# Side-chain changes in a minibinder for an archaeal MoaD/ThiS protein

The target was an archaeal protein of the MoaD/ThiS family, a group of small, ubiquitin-like sulfur carriers. The binder was a helical miniprotein of 85 residues.

Target sequence: MHIEVLCFGPLAEALGWRNRQVILPDAARIIDLVSQLGIEVWNTAGLAFAINGEMATSDSILTEGMEVALLPPLSGG

Starting binder sequence: SAAARERRARRAFARELRPFFLERREELLRATPEELDRFEAELLGRARSGRQARFVRFLVAILRADQGEDGVREVLRRIDKRIAA

Computed backbone of the complex, before any changes:
Amino acid sequence: MHIEVLCFGPLAEALGWRNRQVILPDAARIIDLVSQLGIEVWNTAGLAFAINGEMATSDSILTEGMEVALLPPLSGG
Amino acid sequence: SAAARERRARRAFARELRPFFLERREELLRATPEELDRFEAELLGRARSGRQARFVRFLVAILRADQGEDGVREVLRRIDKRIAA
Repeated sequence: MHIEVLCFGPLAEALGWRNRQVILPDAARIIDLVSQLGIEVWNTAGLAFAINGEMATSDSILTEGMEVALLPPLSGG
Repeated sequence: SAAARERRARRAFARELRPFFLERREELLRATPEELDRFEAELLGRARSGRQARFVRFLVAILRADQGEDGVREVLRRIDKRIAA
């Protein structure tokens, strides 16, 4: 399935992009996206998530065409 | 229908939020974490559903993640997108 991924602040700087389409297996969760992007260390540091403009949790199931935002807790602070 | 009512509610709430972000643009560009917490609490006081509260939290999370002009621009873009939907 295809997921639009948005990154913000220092995460976007570290990855080198702010938005990208990502392909995930059917029934993948946000935590599976984190693993595929190799950003587990950001998750332990308190990364927050949103699906289609609403805050969500890492165990949320993803479906085709969703937009997932990856939101570090604070920029520069 | 329930879907049509929900779309109208999303547009109306985004339209209600827009002036709070525009009128405080200069404050938000330089807001401290504590100022963002207070701003979020004020907006959550206007939320009348869990979906509205989750949208408020998303917009403020963008400001926390992207300080300054980039974050404010993105928040306004998302508000305008929801108004246009």

The site centred on the target's nonpolar strand residues F8, A50, A69 and L71, together with M55 and P72 in adjoining loops. Around them lay the target's charged R18, E54 and E67. The binder faced this surface mainly with helix 3, assisted by helix 4.

All structures were computed, and every gain, loss or retention of binding was judged by calculation rather than experiment. Each mutant was compared with the parent sequence, meaning the best design up to that point, and replaced it only by ranking higher.

## R51K + Q67N

This mutant ranked lower than the starting sequence. In helix 3, the binder's R51 had lain against target E54 and formed a salt bridge with it. Lysine kept the packing but lost the bridge, perhaps because it is shorter and offers fewer hydrogen-bonding geometries. The binder's loop residue 67 also lost a faint contact with target S75.

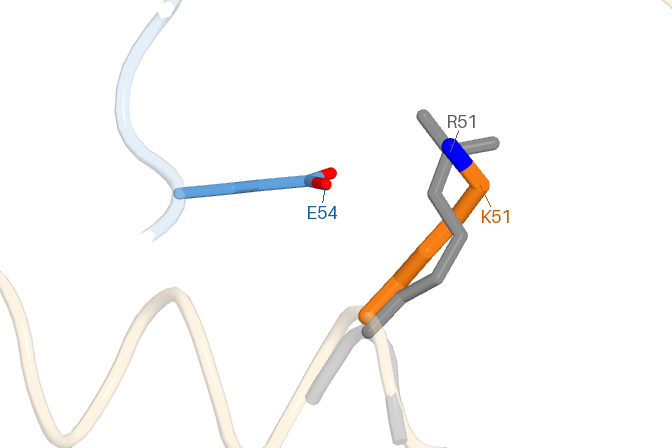
R51K beside target E54, with the old side chain in gray, the new one in orange and the target in blue. Each close-up shows one of several predicted models, with close polar atoms joined by dashes; only those that persist from model to model count as bonds in the text.

## R54A + R82Q

The modelled interaction became much weaker. Binder R54, also in helix 3, had formed another salt bridge with target E54, which alanine could touch but not pair with. In helix 4, R82Q removed a light contact with target N52 and G53. A new bridge from binder K81 to target E67 evidently did not compensate.

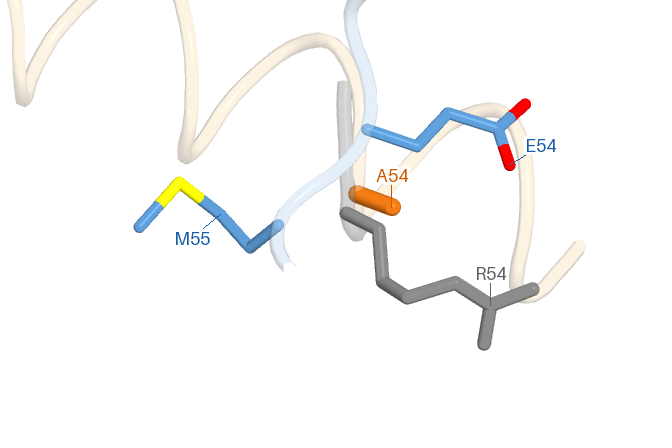
R54A with target E54 and M55.

## R57N + Q67N

By the model, this mutant was less likely to bind. Binder position 57 in helix 3 grazed target M55 both before and after, as position 67 did target S75, so the contacts did not explain the decline. Q67N had now appeared in two lower-ranking mutants, though never alone.

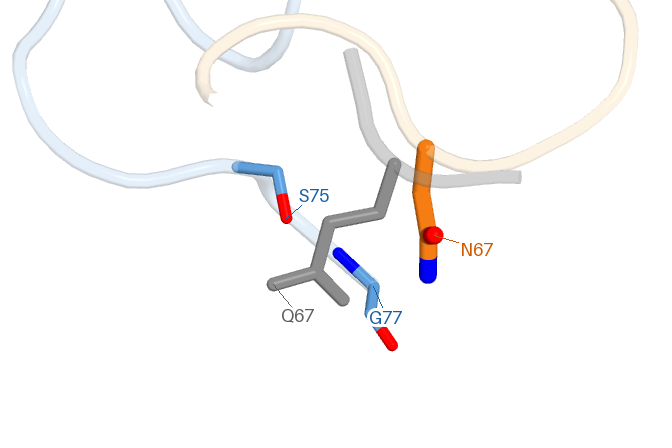
Q67N near target S75 and G77.

## R46L + R57E

The pair ranked higher and became the parent sequence. Binder E57 settled against target M55, which arginine had only brushed. Position 46 in helix 2 had no stable contact with the target in either form. The added packing may have helped, as may removing positive charge from an arginine-rich binder, but the two changes were not separated.

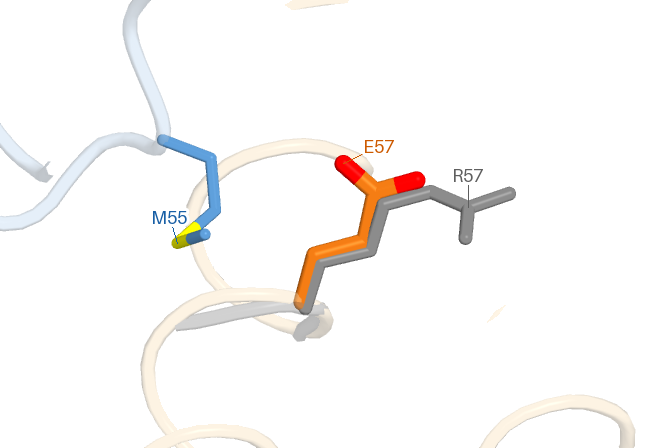
R57E beside target M55.

## F58S + A65Q + D66T

This mutant ranked far lower, and the model could not place it reliably on the target. All three changes fell in helix 3. Binder F58 had covered target A50, G53, M55, A69 and L71, a largely nonpolar patch that a small, polar serine would be unable to fill. Binder A65 had rested on target P72. Binder D66 had packed against target F8, hydrogen-bonded to the G9 backbone and paired with R18. Any of these disruptions could have contributed.

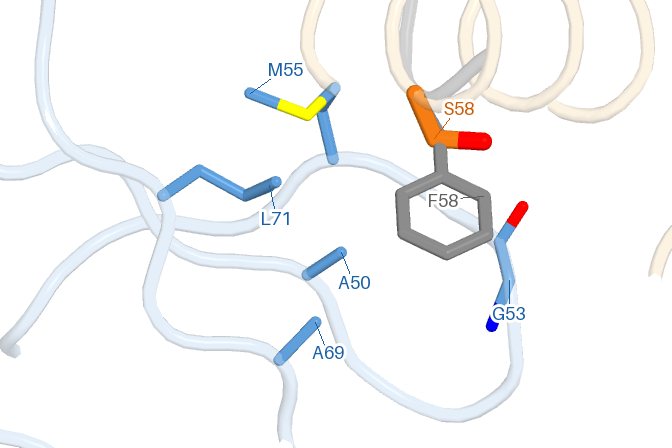
F58S, overlaid on the parent's pose, with target A50, G53, M55, A69 and L71.

## I62T + Q67E

Predicted binding fell sharply, and again no dependable binding mode emerged. Binder I62 in helix 3 had lain against the ring of target F8. Threonine is also β-branched, but smaller and more polar, and probably suited that ring less well. Q67E added a charge at a loop position that had only skimmed target L74.

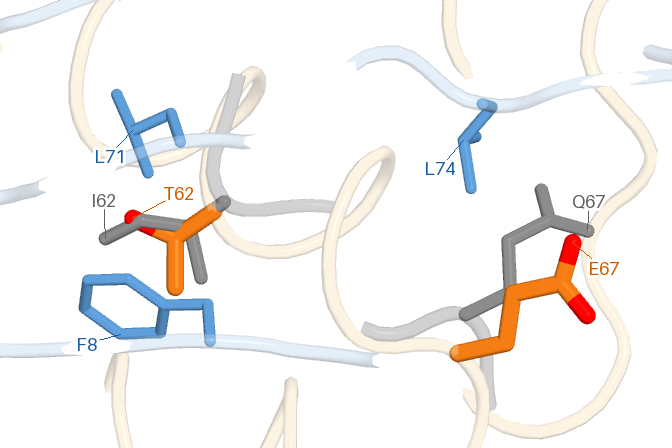
I62T and Q67E with target F8, L71 and L74.

## A61R + Q67N

The mutant fell far below the parent sequence in rank. Binder A61 in helix 3 had fitted against target M55 and L71. Arginine retained those contacts, reached target L74 and hydrogen-bonded to the P72 backbone. However, binder P33 lost its packing on L74, binder D66 lost its hold on target F8 and G9, and N67 made no lasting contact. The long side chain may have gained its contacts by displacing more useful ones.

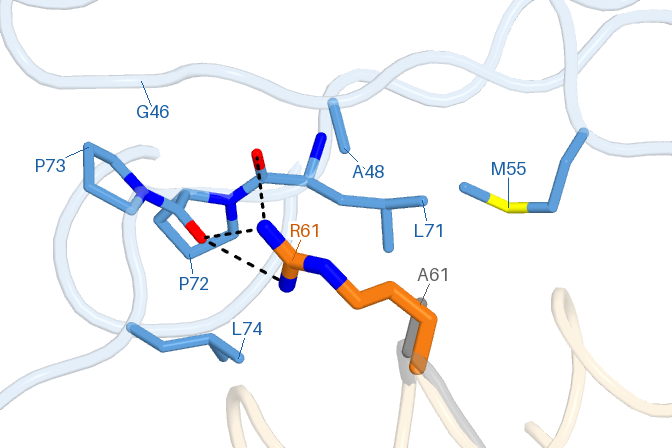
A61R among target G46, A48, M55 and L71 to L74.

## P33A + R78G + K81L

These changes left the binder much less likely to bind, according to the model. Binder P33 in helix 2 had packed against target L74, which alanine scarcely reached. In helix 4, R78G removed a salt bridge to target E67 and K81L removed a light contact with it. Glycine may also have destabilized the helix. Binder D66 gained packing on target G9, but a backbone hydrogen bond between binder R54 and target M55 disappeared.

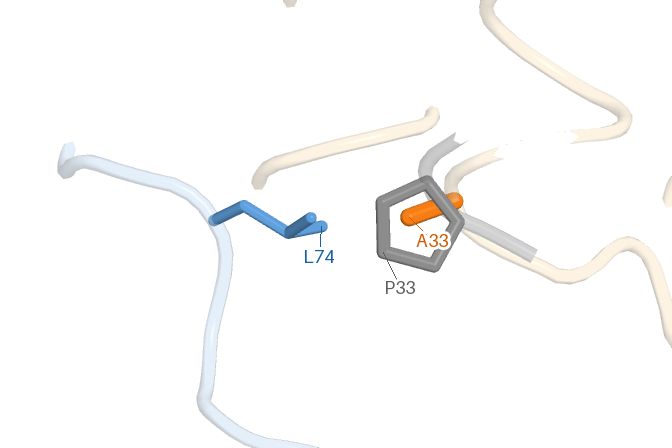
P33A beside target L74.

## F58L + I62V + K81D

The mutant ranked far lower and had no convincing docked position. The binder's F58L and I62V preserved hydrophobic character but reduced the volume available to cover the target's A50/L71 patch and F8, respectively. K81D also put a negative charge near target E67. Poorer filling and charge repulsion were both plausible causes.

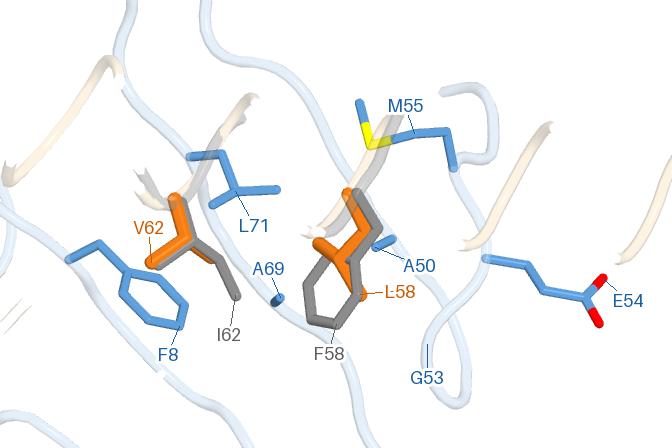
F58L and I62V, overlaid on the parent's pose, with target F8, A50, G53, E54, M55, A69 and L71.

## D66E + R78Q

The modelled interaction grew stronger, and both changes passed into the parent sequence. Binder E66 kept the hydrogen bond to the target G9 backbone and the salt bridge to R18, although it no longer packed against F8. Binder Q78 gave up the bridge to target E67 and only grazed that residue and L6.

The gain therefore came despite lost contacts. The longer glutamate may have reached its partners more comfortably. In the new parent, binder K81 also paired with target E67, which may have made R78 dispensable.

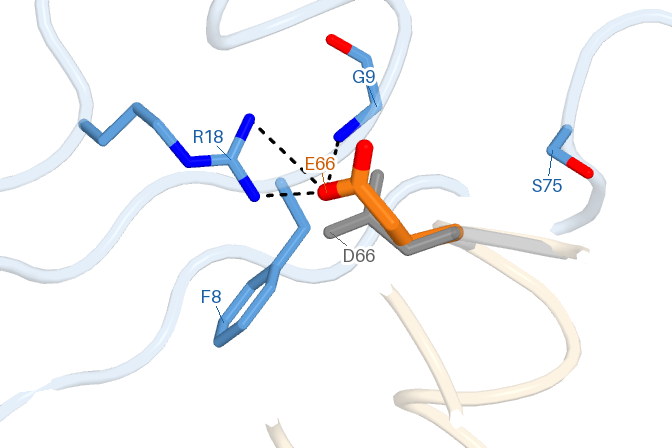
D66E with target F8, G9, R18 and S75.

## F58T + Q67N

A steep drop in rank followed, with no trustworthy pose. Threonine lacks the broad ring with which binder F58 had spanned the target's nonpolar patch, whereas binder Q67 had only brushed target S75. Serine, leucine and threonine at position 58 had all now accompanied loss of a reliable pose, suggesting a need for a large hydrophobic residue there.

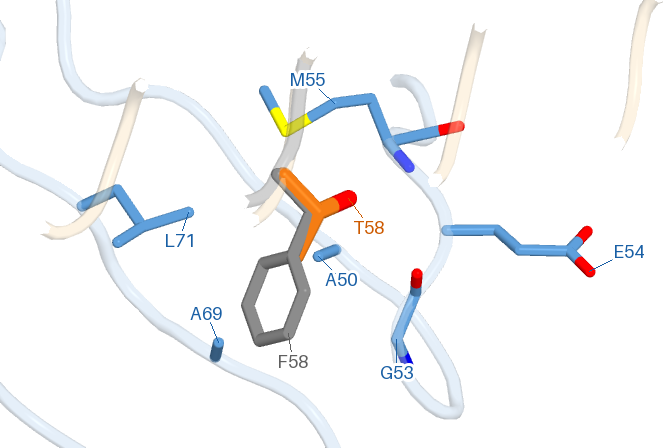
F58T, overlaid on the parent's pose, with target A50, G53, E54, M55, A69 and L71.

## R51V + R82Q

The model rated this mutant much less likely to bind. Binder V51 touched target E54 but offered no charge to pair with it. Binder R82, which in this parent hydrogen-bonded to the backbone of target N52, lost that contact as glutamine. The backbone bond from binder R54 to target M55 also went, and a new bridge from binder R10 to target E54 did not make up the deficit.

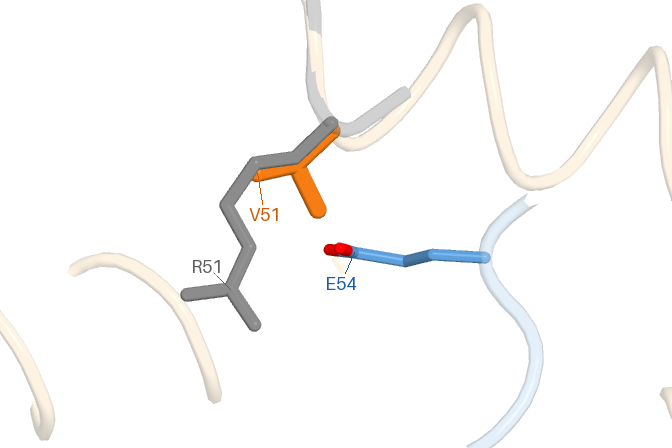
R51V beside target E54.

## R10K + A61Q

The mutant ranked below the parent sequence. Binder Q61 still packed against target M55 and L71, and K10 in helix 1 gained only a glancing contact with target E54. No lost contact accounted for the result. As with A61R, a larger polar side chain may have fitted poorly against these nonpolar neighbours.

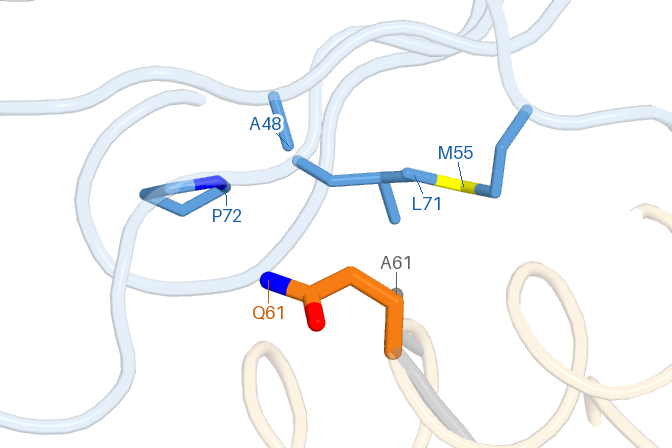
A61Q with target A48, M55, L71 and P72.

## R51N + E66Y

Modelled binding weakened greatly. The short, neutral N51 of the binder hardly reached target E54. Binder Y66 packed against target F8 and G9 and preserved the hydrogen bond to the G9 backbone, but lost the salt bridge to R18. The added aromatic packing apparently could not offset lost charge pairing at both ends of helix 3.

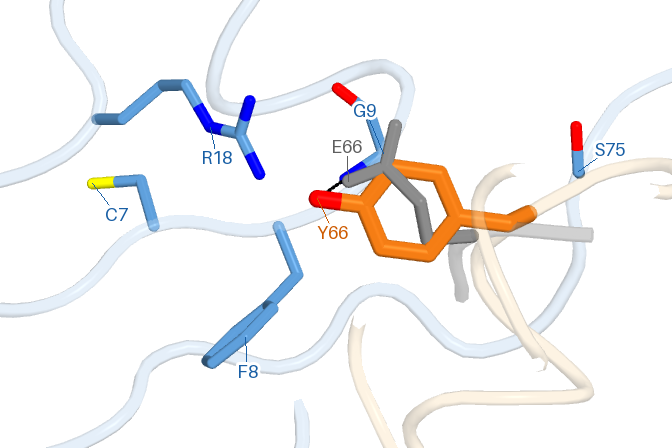
E66Y with target C7, F8, G9, R18 and S75.

## E66A + K81Q

This pair also ranked far lower. Alanine at binder position 66 lost both the hydrogen bond to target G9 and the bridge to R18, leaving only slight contact with F8 and G9. K81Q removed the binder's bridge to target E67. The result fitted a need for complementary charges around the nonpolar centre, without showing which mattered more.

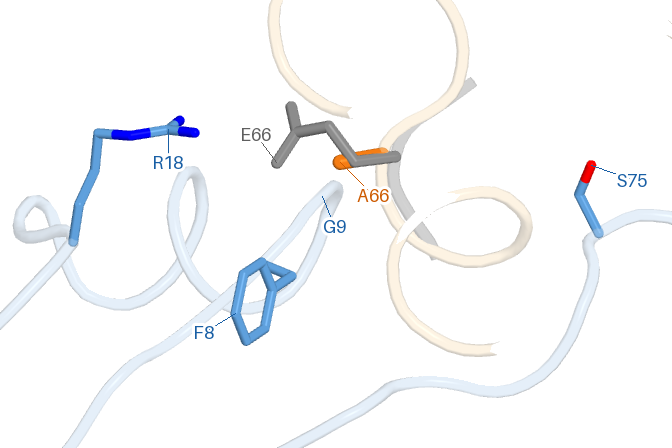
E66A with target F8, G9, R18 and S75.

## E6R + A65I + R82Q

Binding became less likely in the model. Binder I65 extended alanine's contact with target P72 to F8 and L71, and binder F55 and E66 gained packing on target G53 and F8, respectively. However, binder A61 came away from target M55 and L71, suggesting that the bulkier isoleucine had shifted helix 3. This time Q82 kept the hydrogen bond to target N52, while position 6 in helix 1 stayed off the interface.

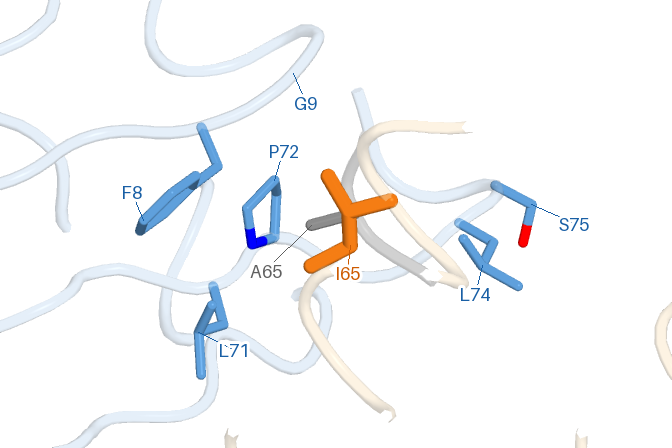
A65I with target F8, G9, L71, P72, L74 and S75.

## R51I + Q78T

The predicted interaction was far weaker than the parent's. Like valine, isoleucine at binder position 51 packed against target E54 without a salt bridge, and the backbone bond from binder R54 to target M55 again vanished. Binder T78 lost only faint contacts with target L6 and E67. Every replacement of R51 had thus broken its bridge and appeared in a lower-ranking mutant.

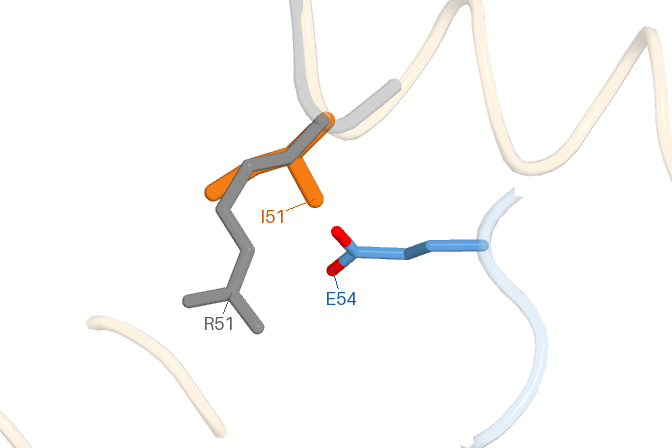
R51I beside target E54.

## R10M + R82L

These changes lowered the ranking. Binder position 10 had no lasting contact before or after, but L82 could not supply arginine's hydrogen bond to the target N52 backbone. The backbone bond between binder R54 and target M55 was lost too. These polar losses probably outweighed new packing of binder A65 on target L71.

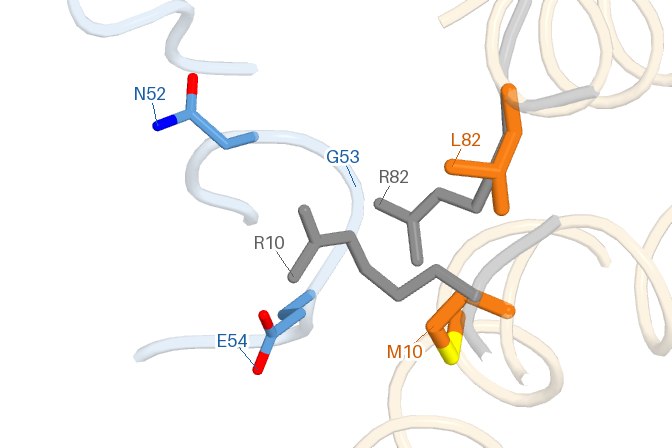
R82L and R10M with target N52, G53 and E54.

## L29A + Q67G + I79L

The mutant ranked higher, and all three changes were kept. Binder positions 29 in helix 1 and 79 in helix 4 made no stable target contact, and G67 brushed target S75 much as glutamine had. The contacts did not explain the gain. Glycine may have eased the turn between helices 3 and 4, or the other changes may have improved the binder's own packing.

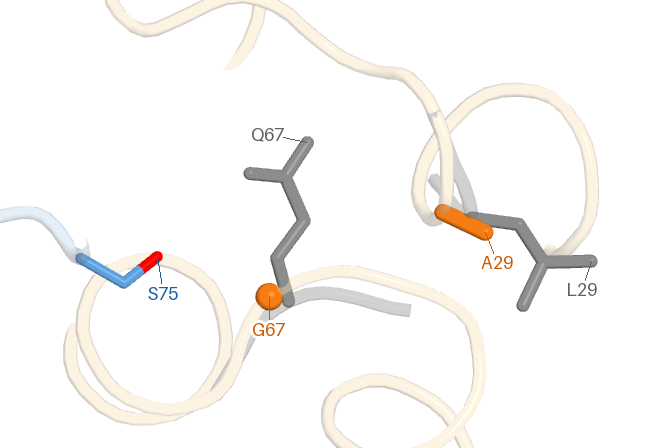
Q67G and L29A, with target S75.

## The resulting design and the target's preferences

This last mutant was the best overall. It carried L29A + R46L + R57E + D66E + Q67G + R78Q + I79L, ranked far above the starting sequence and had a confidently predicted interface.

Final binder sequence: SAAARERRARRAFARELRPFFLERREELARATPEELDRFEAELLGLARSGRQARFVEFLVAILRAEGGEDGVREVLRQLDKRIAA

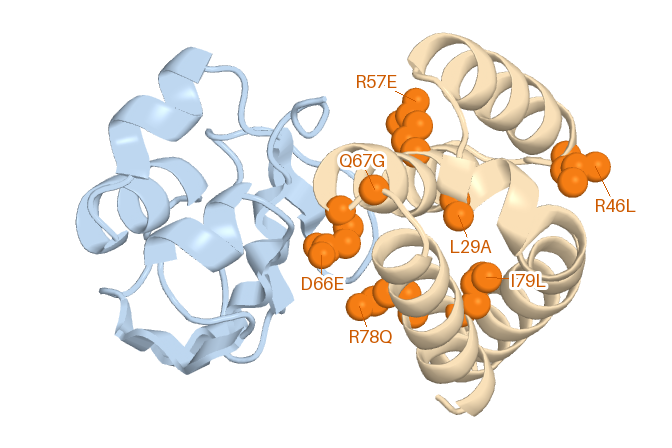
The final complex, with the target in pale blue, the binder in pale orange and the side chains that differ from the start as orange spheres.

Because every mutant combined changes, the preferences of single positions remained inferences. At the centre, the predictions favored a large aromatic residue, binder F58, over target A50, G53, M55, A69 and L71, with the hydrophobic I62 against target F8. Beside them, small alanines at binder positions 61 and 65 appeared to let helix 3 sit close to target M55, L71 and P72.

At the rim, the predictions favored complementary charges: binder R51 and R54 for target E54, E66 for target R18 and the G9 backbone, and K81 for target E67. Binder R54, R64 and R82 added hydrogen bonds to the target backbone at M55, S75 and N52, respectively, and binder E74 packed against target F8.

The changes to avoid, by the model, were smaller residues at binder positions 58 and 62, bulkier ones at 61 and 65, replacement of the arginines facing target E54, and loss of the acid at 66. Extra contacts alone did not ensure a higher rank. The predicted gains came from mutants that preserved the nonpolar centre and its flanking charge pairs while altering the edges of the interface and positions beyond it.